Interviewer: An arginine sits on a strand of this site, beside a run of largely hydrophobic residues. The target is a CUB domain-containing protein from Perissodactyla: MRLSSTFTWALLFSTGYSGCGGLLTDLSGRISNYIGPKTVCVWTIQMTPGLDVAMAIPGLNLTCHKEYVEIQDGPPGSASYGKICEGLGLTFRSSSNILTVKYTRKPDHPASSFDVYYYGEPEGSRGQGYC

The starting binder is a nanobody: EVQLLESGGGEVQPGGSLRLSCAASGSISSAYLMSWYRQAPGKQREWVSTILRNGILIYAESVKGRFTISRDNAKNTLYLQMSSLRAEDTAVYYCARLDKLGRITFNQLDYWGQGTLVTVKP

The two are predicted to dock like this:
């Protein structure tokens, strides 16, 4: 069976990962935020060496001051690039083959839904917007 | 500076089809990504679909299988082919663009269009 590249990407994103954290090693994928009793979830995206991690959150509409998403450039505990609670078309590209996404909420606040899409970008490609 | 202008909105029956266009005042081939968003009355703006410069297409689950994003670099136009339309697809549809993906920084969409209204009759 021959699949177009568009169809292949659709299959890779059709069943997102929805556990509370974990190690994700696929070339591309979707993280759907965990809905359950845990209040902190840490997802680490690890690509093969030679790829950077690009990620996108197409829409984020959390309750500010109650919950946030944090991006860490590398393994858990790496340099943090802020706590975000809202935005449209949020994207990030790591400096290496590892990127960590952390979701945190207050215990008395229900978890919000959002998706993170991720994919590998060849190391050394600059993207046209780099200054 | 890039300006984005959506067109092709209108009224349609349930199950019908529409094709939206987003004409850009400059080249779209250099944009890192372009996207469609929509906003129903009283709702927050929500993502519909994205096309990356490298050809990767992604869709919101609510539209997957019914909507197709595409672009024509020669005409500097982004398209959204909508089919099997439902009442919940009624919204103002916006085109948006990110020019550059900076490393080790958050990027946000640089340009937005003014929107085009799609109404799916009950």
């Amino acid at each position: 069976m021959r699949l177009s590249s568009t169809f292949t990407w659709a299959l890779l994103f059709s069943t997102g990962y929805s556990g509370c954290g974990g190690l994700l090693t696929d070339l591309s994928g979707r993280i759907s935020n965990y809905i359950g009793p845990k209040t902190v979830c840490v997802w680490t995206i690890q690509m093969t060496p030679g790829l950077d991690v690009a990620m996108a959150i197409p829409g984020l509409n959390l309750t500010c001051h109650k919950e946030y998403v944090e991006i860490q450039d590398g393994p858990p505990g790496s340099a943090s690039y802020g706590k975000i609670c809202e935005g449209l078309g949020l994207t990030f590209r790591s400096s290496s083959n590892i990127l960590t996404v952390k979701y945190t909420r207050k215990p008395d606040h229900p978890a919000s839904s959002f998706d993170v899409y991720y994919y590998g970008e060849p190391e050394g490609s600059r993207g046209q917007g780099y200054c | 500076e890039v300006q984005l202008l959506e067109s092709g909105g209108g009224e349609v029956q349930p199950g019908g089809s529409l094709r939206l266009s987003c004409a850009a005042s400059g080249s779209i081939s250099s944009a890192y990504l372009m996207s469609w968003y929509r906003q129903a009355p009283g709702k927050q703006r929500e993502w519909v679909s994205t096309i990356l410069r490298n050809g990767i297409l992604i869709y919101a689950e609510s539209v997957k299988g019914r909507f197709t994003i595409s672009r024509d670099n020669a005409k500097n136009t982004l398209y959204l082919q909508m089919s099997s339309l439902r009442a919940e697809d009624t919204a103002v549809y916006y085109c948006a663009r990110l020019d550059k993906l900076g490393r080790i920084t958050f990027n946000q969409l640089d340009y937005w269009g003014q929107g085009t209204l799609v109404t799916v009759k009950p």

How should we read the comparisons?

Designer: Every structure, and every gain, loss or tie, is a computed estimate rather than a measurement. Numbering is sequential along each chain, not an antibody scheme, making that target arginine R93.

Interviewer: Round one makes S30Q and L109W in the binder. S30 has no steady contact, and L109, in CDR3, rests on target G89. What happens?

Designer: The modelled interface deteriorates. Q30 only brushes target Y130, and W109 finds no steady partner. Tryptophan may fit poorly against G89, though neither substitution is tested alone.

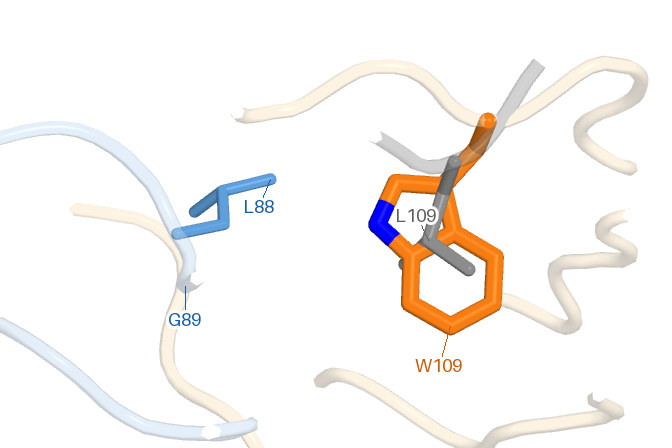
L109W is shown by target L88 and G89, with the old side chain gray, the new one orange and target residues blue. Here and below, any dashes link polar atoms that lie close in one sampled model; the discussion ignores those that don't recur across predictions.

Interviewer: What about D99N, at a CDR3 position with no lasting target contact?

Designer: Predicted binding is about the same, so the start stays. N99 makes no steady contact either, suggesting this charge matters little.

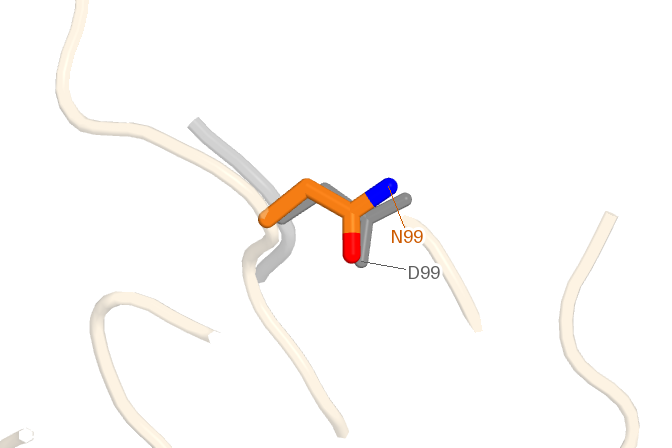
D99N is shown with no target residue near enough to draw.

Interviewer: Next come Y32R, I56Y and Y59M. Y32, in CDR1, hydrogen-bonds to target Y119 and E121. In CDR2, I56 touches target W9 and Y59 grazes target Y117.

Designer: This variant is less likely to bind, by the model. The pose shifts, Y56 meets target Y119, and M59 still grazes Y117. R32 forms a salt bridge with target E121 but approaches R93, where repulsion may offset the gain.

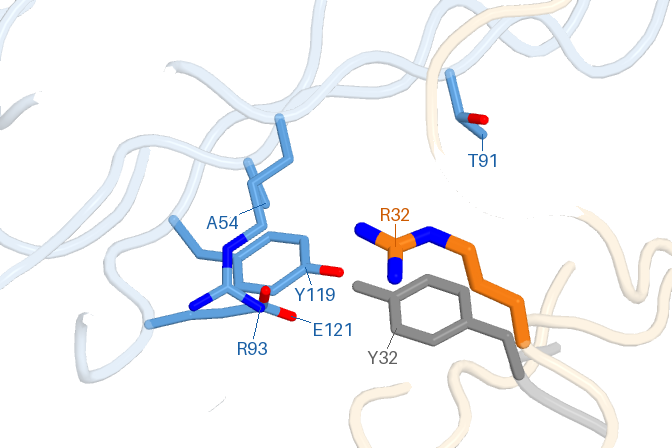
Y32R is shown by target R93, Y119 and E121.

Interviewer: And T105F with L109S? In CDR3, T105 skims target T91 and F92, while L109 covers G89.

Designer: The modelled interface deteriorates sharply. The binder cannot be placed reliably, so there are no contacts to explain why.

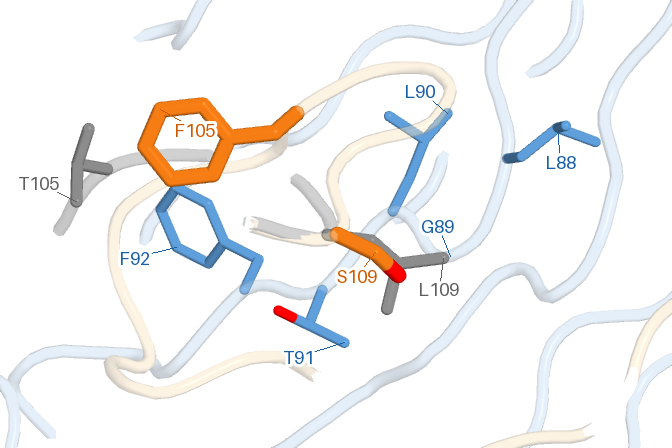
T105F and L109S are laid onto the earlier pose, by target L88 through F92.

Interviewer: Round five pairs K100R and N107G in CDR3. K100 touches target Q128, and N107 hydrogen-bonds to the backbone of target T91.

Designer: The model finds little difference, and neither is kept. R100 has no stable contact, while G107 lightly touches target G87, L88 and L90. The contacts don't explain why losing those bonds costs so little.

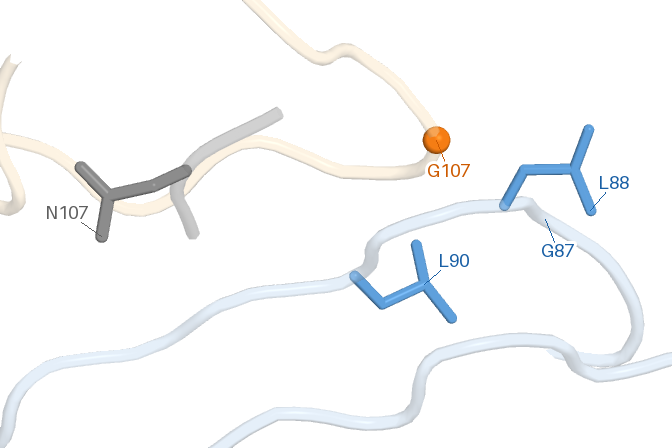
N107G is shown by target G87, L88 and L90, with the old binder laid onto the new pose.

Interviewer: What of L33N, I58L and L101D, one in each CDR? L33 grazes target T91, I58 lies against target F13 and Y117, and L101 against T91 and R93.

Designer: Binding becomes less likely, by the model. N33 makes only light contact, L58 keeps both partners, and D101 just skims target R93 and G127. The pose shifts and binder Y32 loses its hydrogen bonds. Nonpolar packing against R93 may be worth more here than an opposite charge.

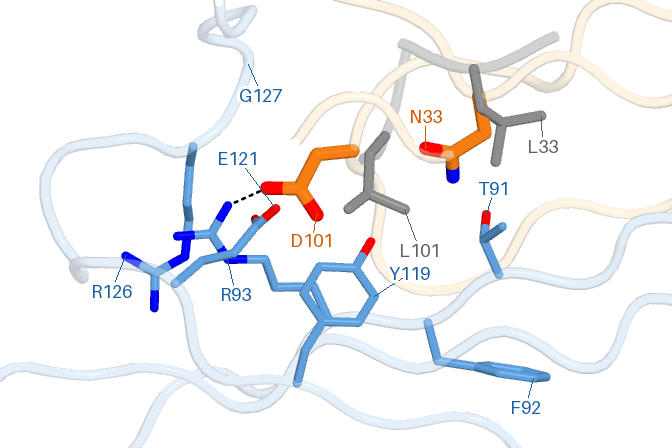
L101D and L33N are shown by target T91, R93 and Y119.

Interviewer: Then S30Y, Y32N and R53N. Only Y32 has steady partners, target Y119 and E121.

Designer: The modelled interface holds level, so the start remains. Y30 reaches target Y130 and N53, in CDR2, reaches G129, while N32 hardly touches Y119. The new packing may compensate for the lost bonds.

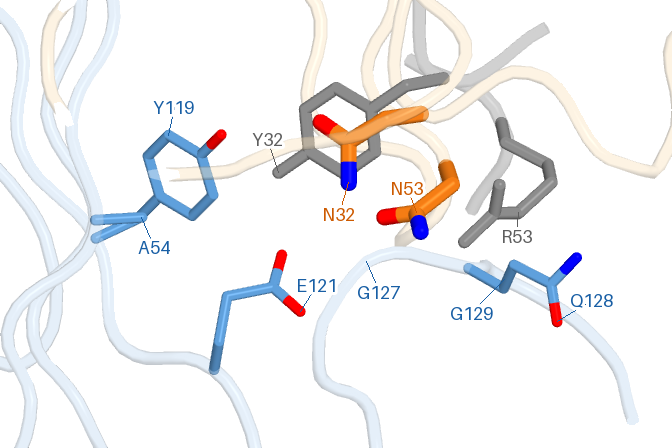
Y32N and R53N are shown by target Y119, E121 and G129.

Interviewer: Round eight combines Y32R and L109F, changing the tyrosine bonded to target Y119 and E121 and the leucine on G89.

Designer: By the model, it is less likely to bind. F109 keeps the G89 contact, but the pose moves, and R32 again pairs with target E121 close to R93. That repetition suggests charge repulsion without isolating it.

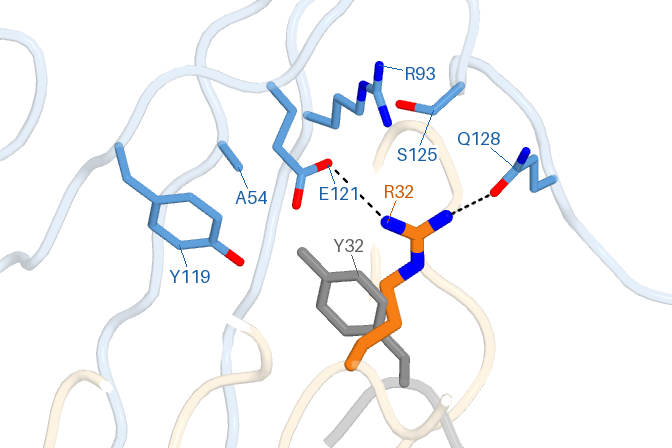
Y32R is shown by target R93, Y119, E121 and Q128.

Interviewer: How about R103N and I104G in CDR3? R103 forms a salt bridge with target D52, bonds to the S95 backbone and lies against R93. I104 touches target Y81 and S95 and pairs backbones with R93.

Designer: The modelled interface improves, and both substitutions enter the best design so far. N103 hydrogen-bonds to target D52 and the S94 backbone, and contacts R93 and R126. G104 keeps the R93 pairing, and its backbone bonds to target Y81. Less bulk or less repulsion could let the loop settle, but the two cannot be separated.

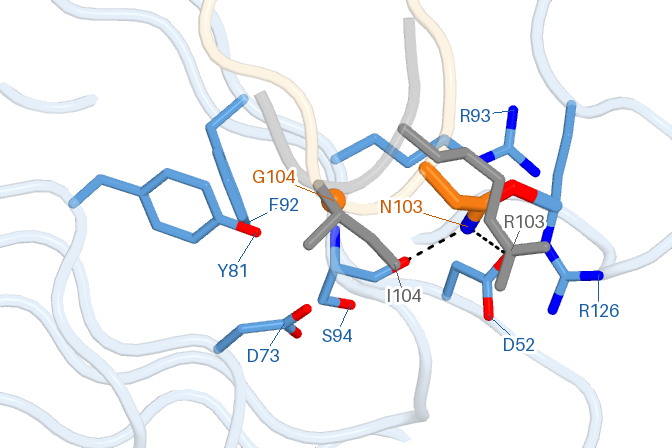
R103N and I104G are shown by target D52, Y81, R93 and S94.

Interviewer: From there come G104Y and L109F. G104 bonds to target Y81 and R93, and L109 still sits on G89.

Designer: The modelled interface deteriorates. Y104 touches target Y81, S94 and S95 and keeps the R93 pairing, but loses the bond to Y81. F109 covers target L88 and G89. Binder N107 loses a bond to T91, so the added bulk may displace the loop.

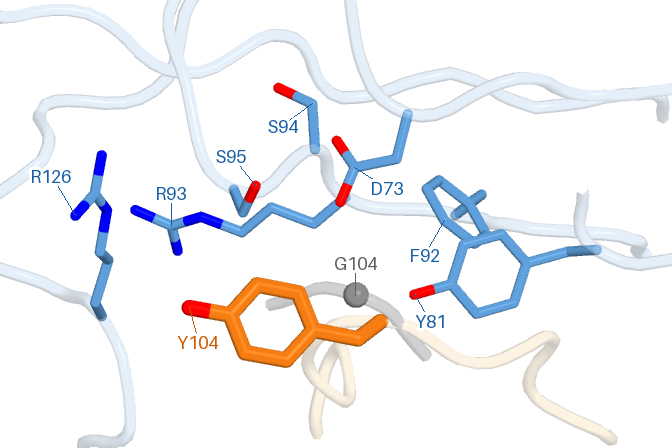
G104Y is shown by target Y81, R93, S94 and S95.

Interviewer: And K100S with G104W? K100 now lacks a steady partner, while G104 has its bonds to target Y81 and R93.

Designer: The model rates it less likely to bind. S100 grazes target G129. W104 keeps the Y81 bond and touches target S95, but loses the R93 pairing. Of the residues tried at 104, only glycine makes both bonds, perhaps through its flexibility.

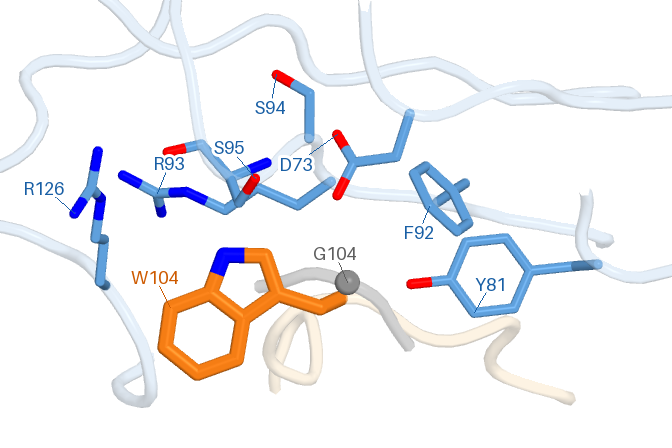
G104W is shown by target Y81, R93 and S95.

Interviewer: Round twelve brings L57Y, K100H and L109E. Only L109 has a steady contact, with target G89.

Designer: Binding is far less likely, by the model. None of the new residues holds the target, and framework Y37 loses its hydrogen bonds to the backbones of target P58 and G89. A charge beside this nonpolar patch is a plausible cause.

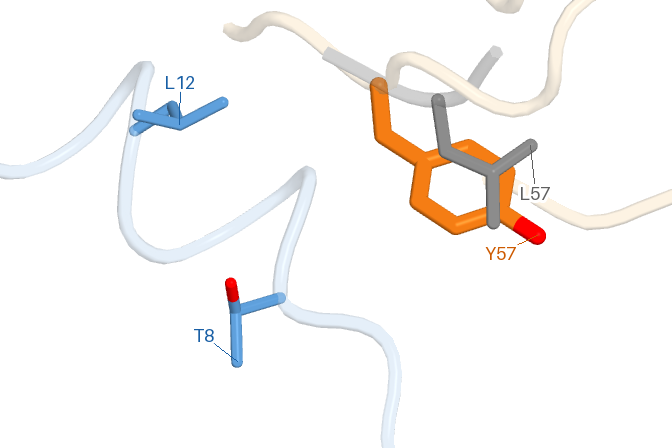
L57Y is shown by target T8 and L12.

Interviewer: What about R53F and N54F in CDR2? Both old residues touch target Y130, and R53 also bonds to the backbones of target S125 and Q128, near R93.

Designer: The modelled interface is essentially unchanged in quality, and neither is kept. F53 lies against target Y119 and E121, and F54 against Y130. Packing apparently trades evenly for hydrogen bonds.

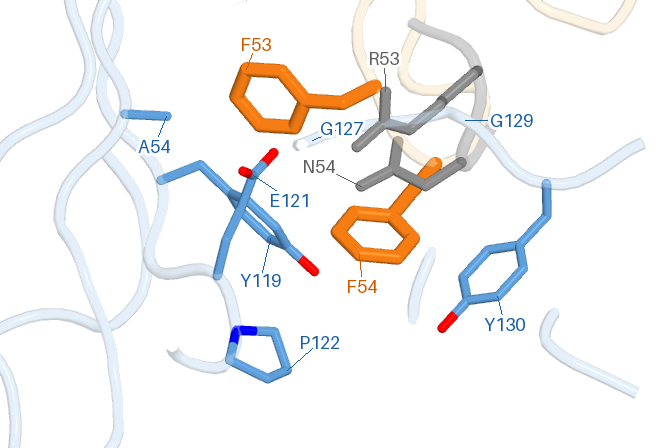
R53F and N54F are shown by target Y119, E121 and Y130.

Interviewer: Next are I56L, G102A and N103D. I56 grazes target F13, G102 grazes R93, and N103 bonds to target D52 and S94 while touching R93 and R126.

Designer: It is about as likely to bind, by the model, so nothing carries forward. L56 meets target F13 and Y119, and A102 has no steady partner. D103 exchanges the old bonds for a salt bridge with target R126, and binder G104 loses its R93 pairing. Gains and losses may cancel.

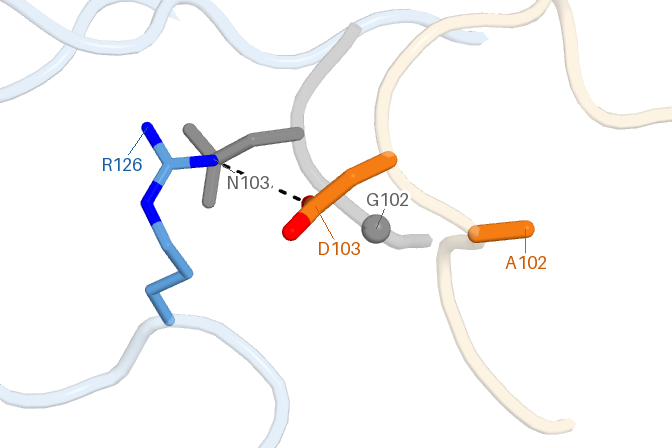
N103D and G102A are shown by target R126, with the old binder laid onto the new pose.

Interviewer: Round fifteen makes N103R, N107G and Q108M. N103 bonds to target D52 and S94, N107 bonds to T91 through its backbone, and Q108 touches target L90.

Designer: This one is more likely to bind, by the model, and becomes the best design so far. The restored R103 forms salt bridges with target D52 and E123, which may outweigh its closeness to R93. G107 and M108 preserve the earlier contacts, and binder T105 gains a backbone bond with R93. No single substitution earns the credit, and N107G was earlier part of a tie.

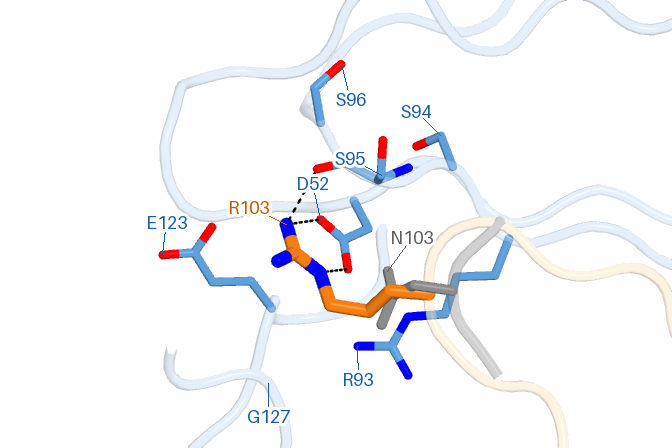
N103R is shown by target D52, R93, S95 and E123.

Interviewer: And L57T with F106P? L57 has no steady partner, while F106, in CDR3, nestles among target I71, I84 and F92.

Designer: Predicted binding stays about level, and neither is adopted. T57 remains unengaged, and P106 retains only F92. The contacts don't explain this tolerance.

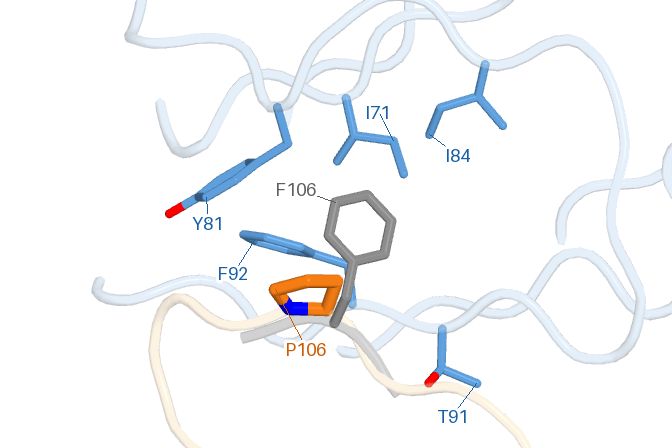
F106P is shown by target I71, I84 and F92.

Interviewer: What does N54H do? That CDR2 asparagine now only skims target E121.

Designer: The modelled interface improves, and the substitution is kept. H54 rests against target Y119 and C131 and hydrogen-bonds to E121 and the G120 backbone. Binder Y32 lets go of E121, while binder S29 and A31 pair backbones with target Y130 and G129. Histidine probably suits this spot because its ring both packs and hydrogen-bonds, whereas phenylalanine only packed.

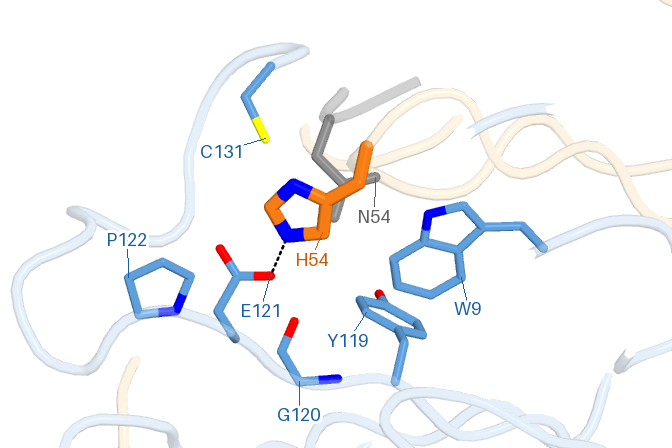
N54H is shown by target Y119, G120, E121 and C131.

Interviewer: Which design comes out best overall?

Designer: That one, which is far more likely to bind than the start, by the model, and has a confidently predicted interface. It carries N54H, I104G, N107G and Q108M: EVQLLESGGGEVQPGGSLRLSCAASGSISSAYLMSWYRQAPGKQREWVSTILRHGILIYAESVKGRFTISRDNAKNTLYLQMSSLRAEDTAVYYCARLDKLGRGTFGMLDYWGQGTLVTVKP

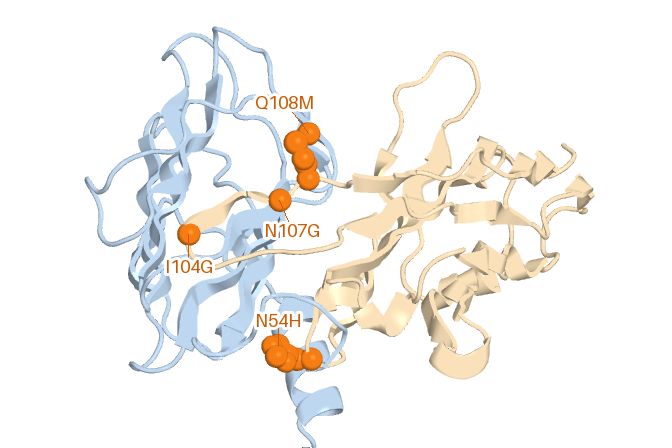
The final complex is shown with the target pale blue, the binder pale orange and side chains that differ from the start as orange spheres.

Interviewer: So what does this target want from a binder?

Designer: The predictions favor a CDR3 whose backbone pairs with target T91 and R93, with glycine at 104 and room for glycine at 107. Binder L101 packs along that strand, and R103 reaches target D52 and E123, though asparagine also serves there. F106 covers a hydrophobic patch, but proline is tolerated.

In CDR2, they favor a hydrogen-bonding ring at 54, the only gain traced to one substitution. Nearby, binder Y32 bonds to target Y119, and I56 and I58 supply nonpolar contact with target F13. Framework Y37, W47 and W112, together with L109, cover target P58, L88, G89 and Y117.

The predictions disfavor arginine at binder position 32, aspartate at 101, large aromatics at 104 and every replacement tried for L109. Each of those came with other substitutions, so these cautions are inferences.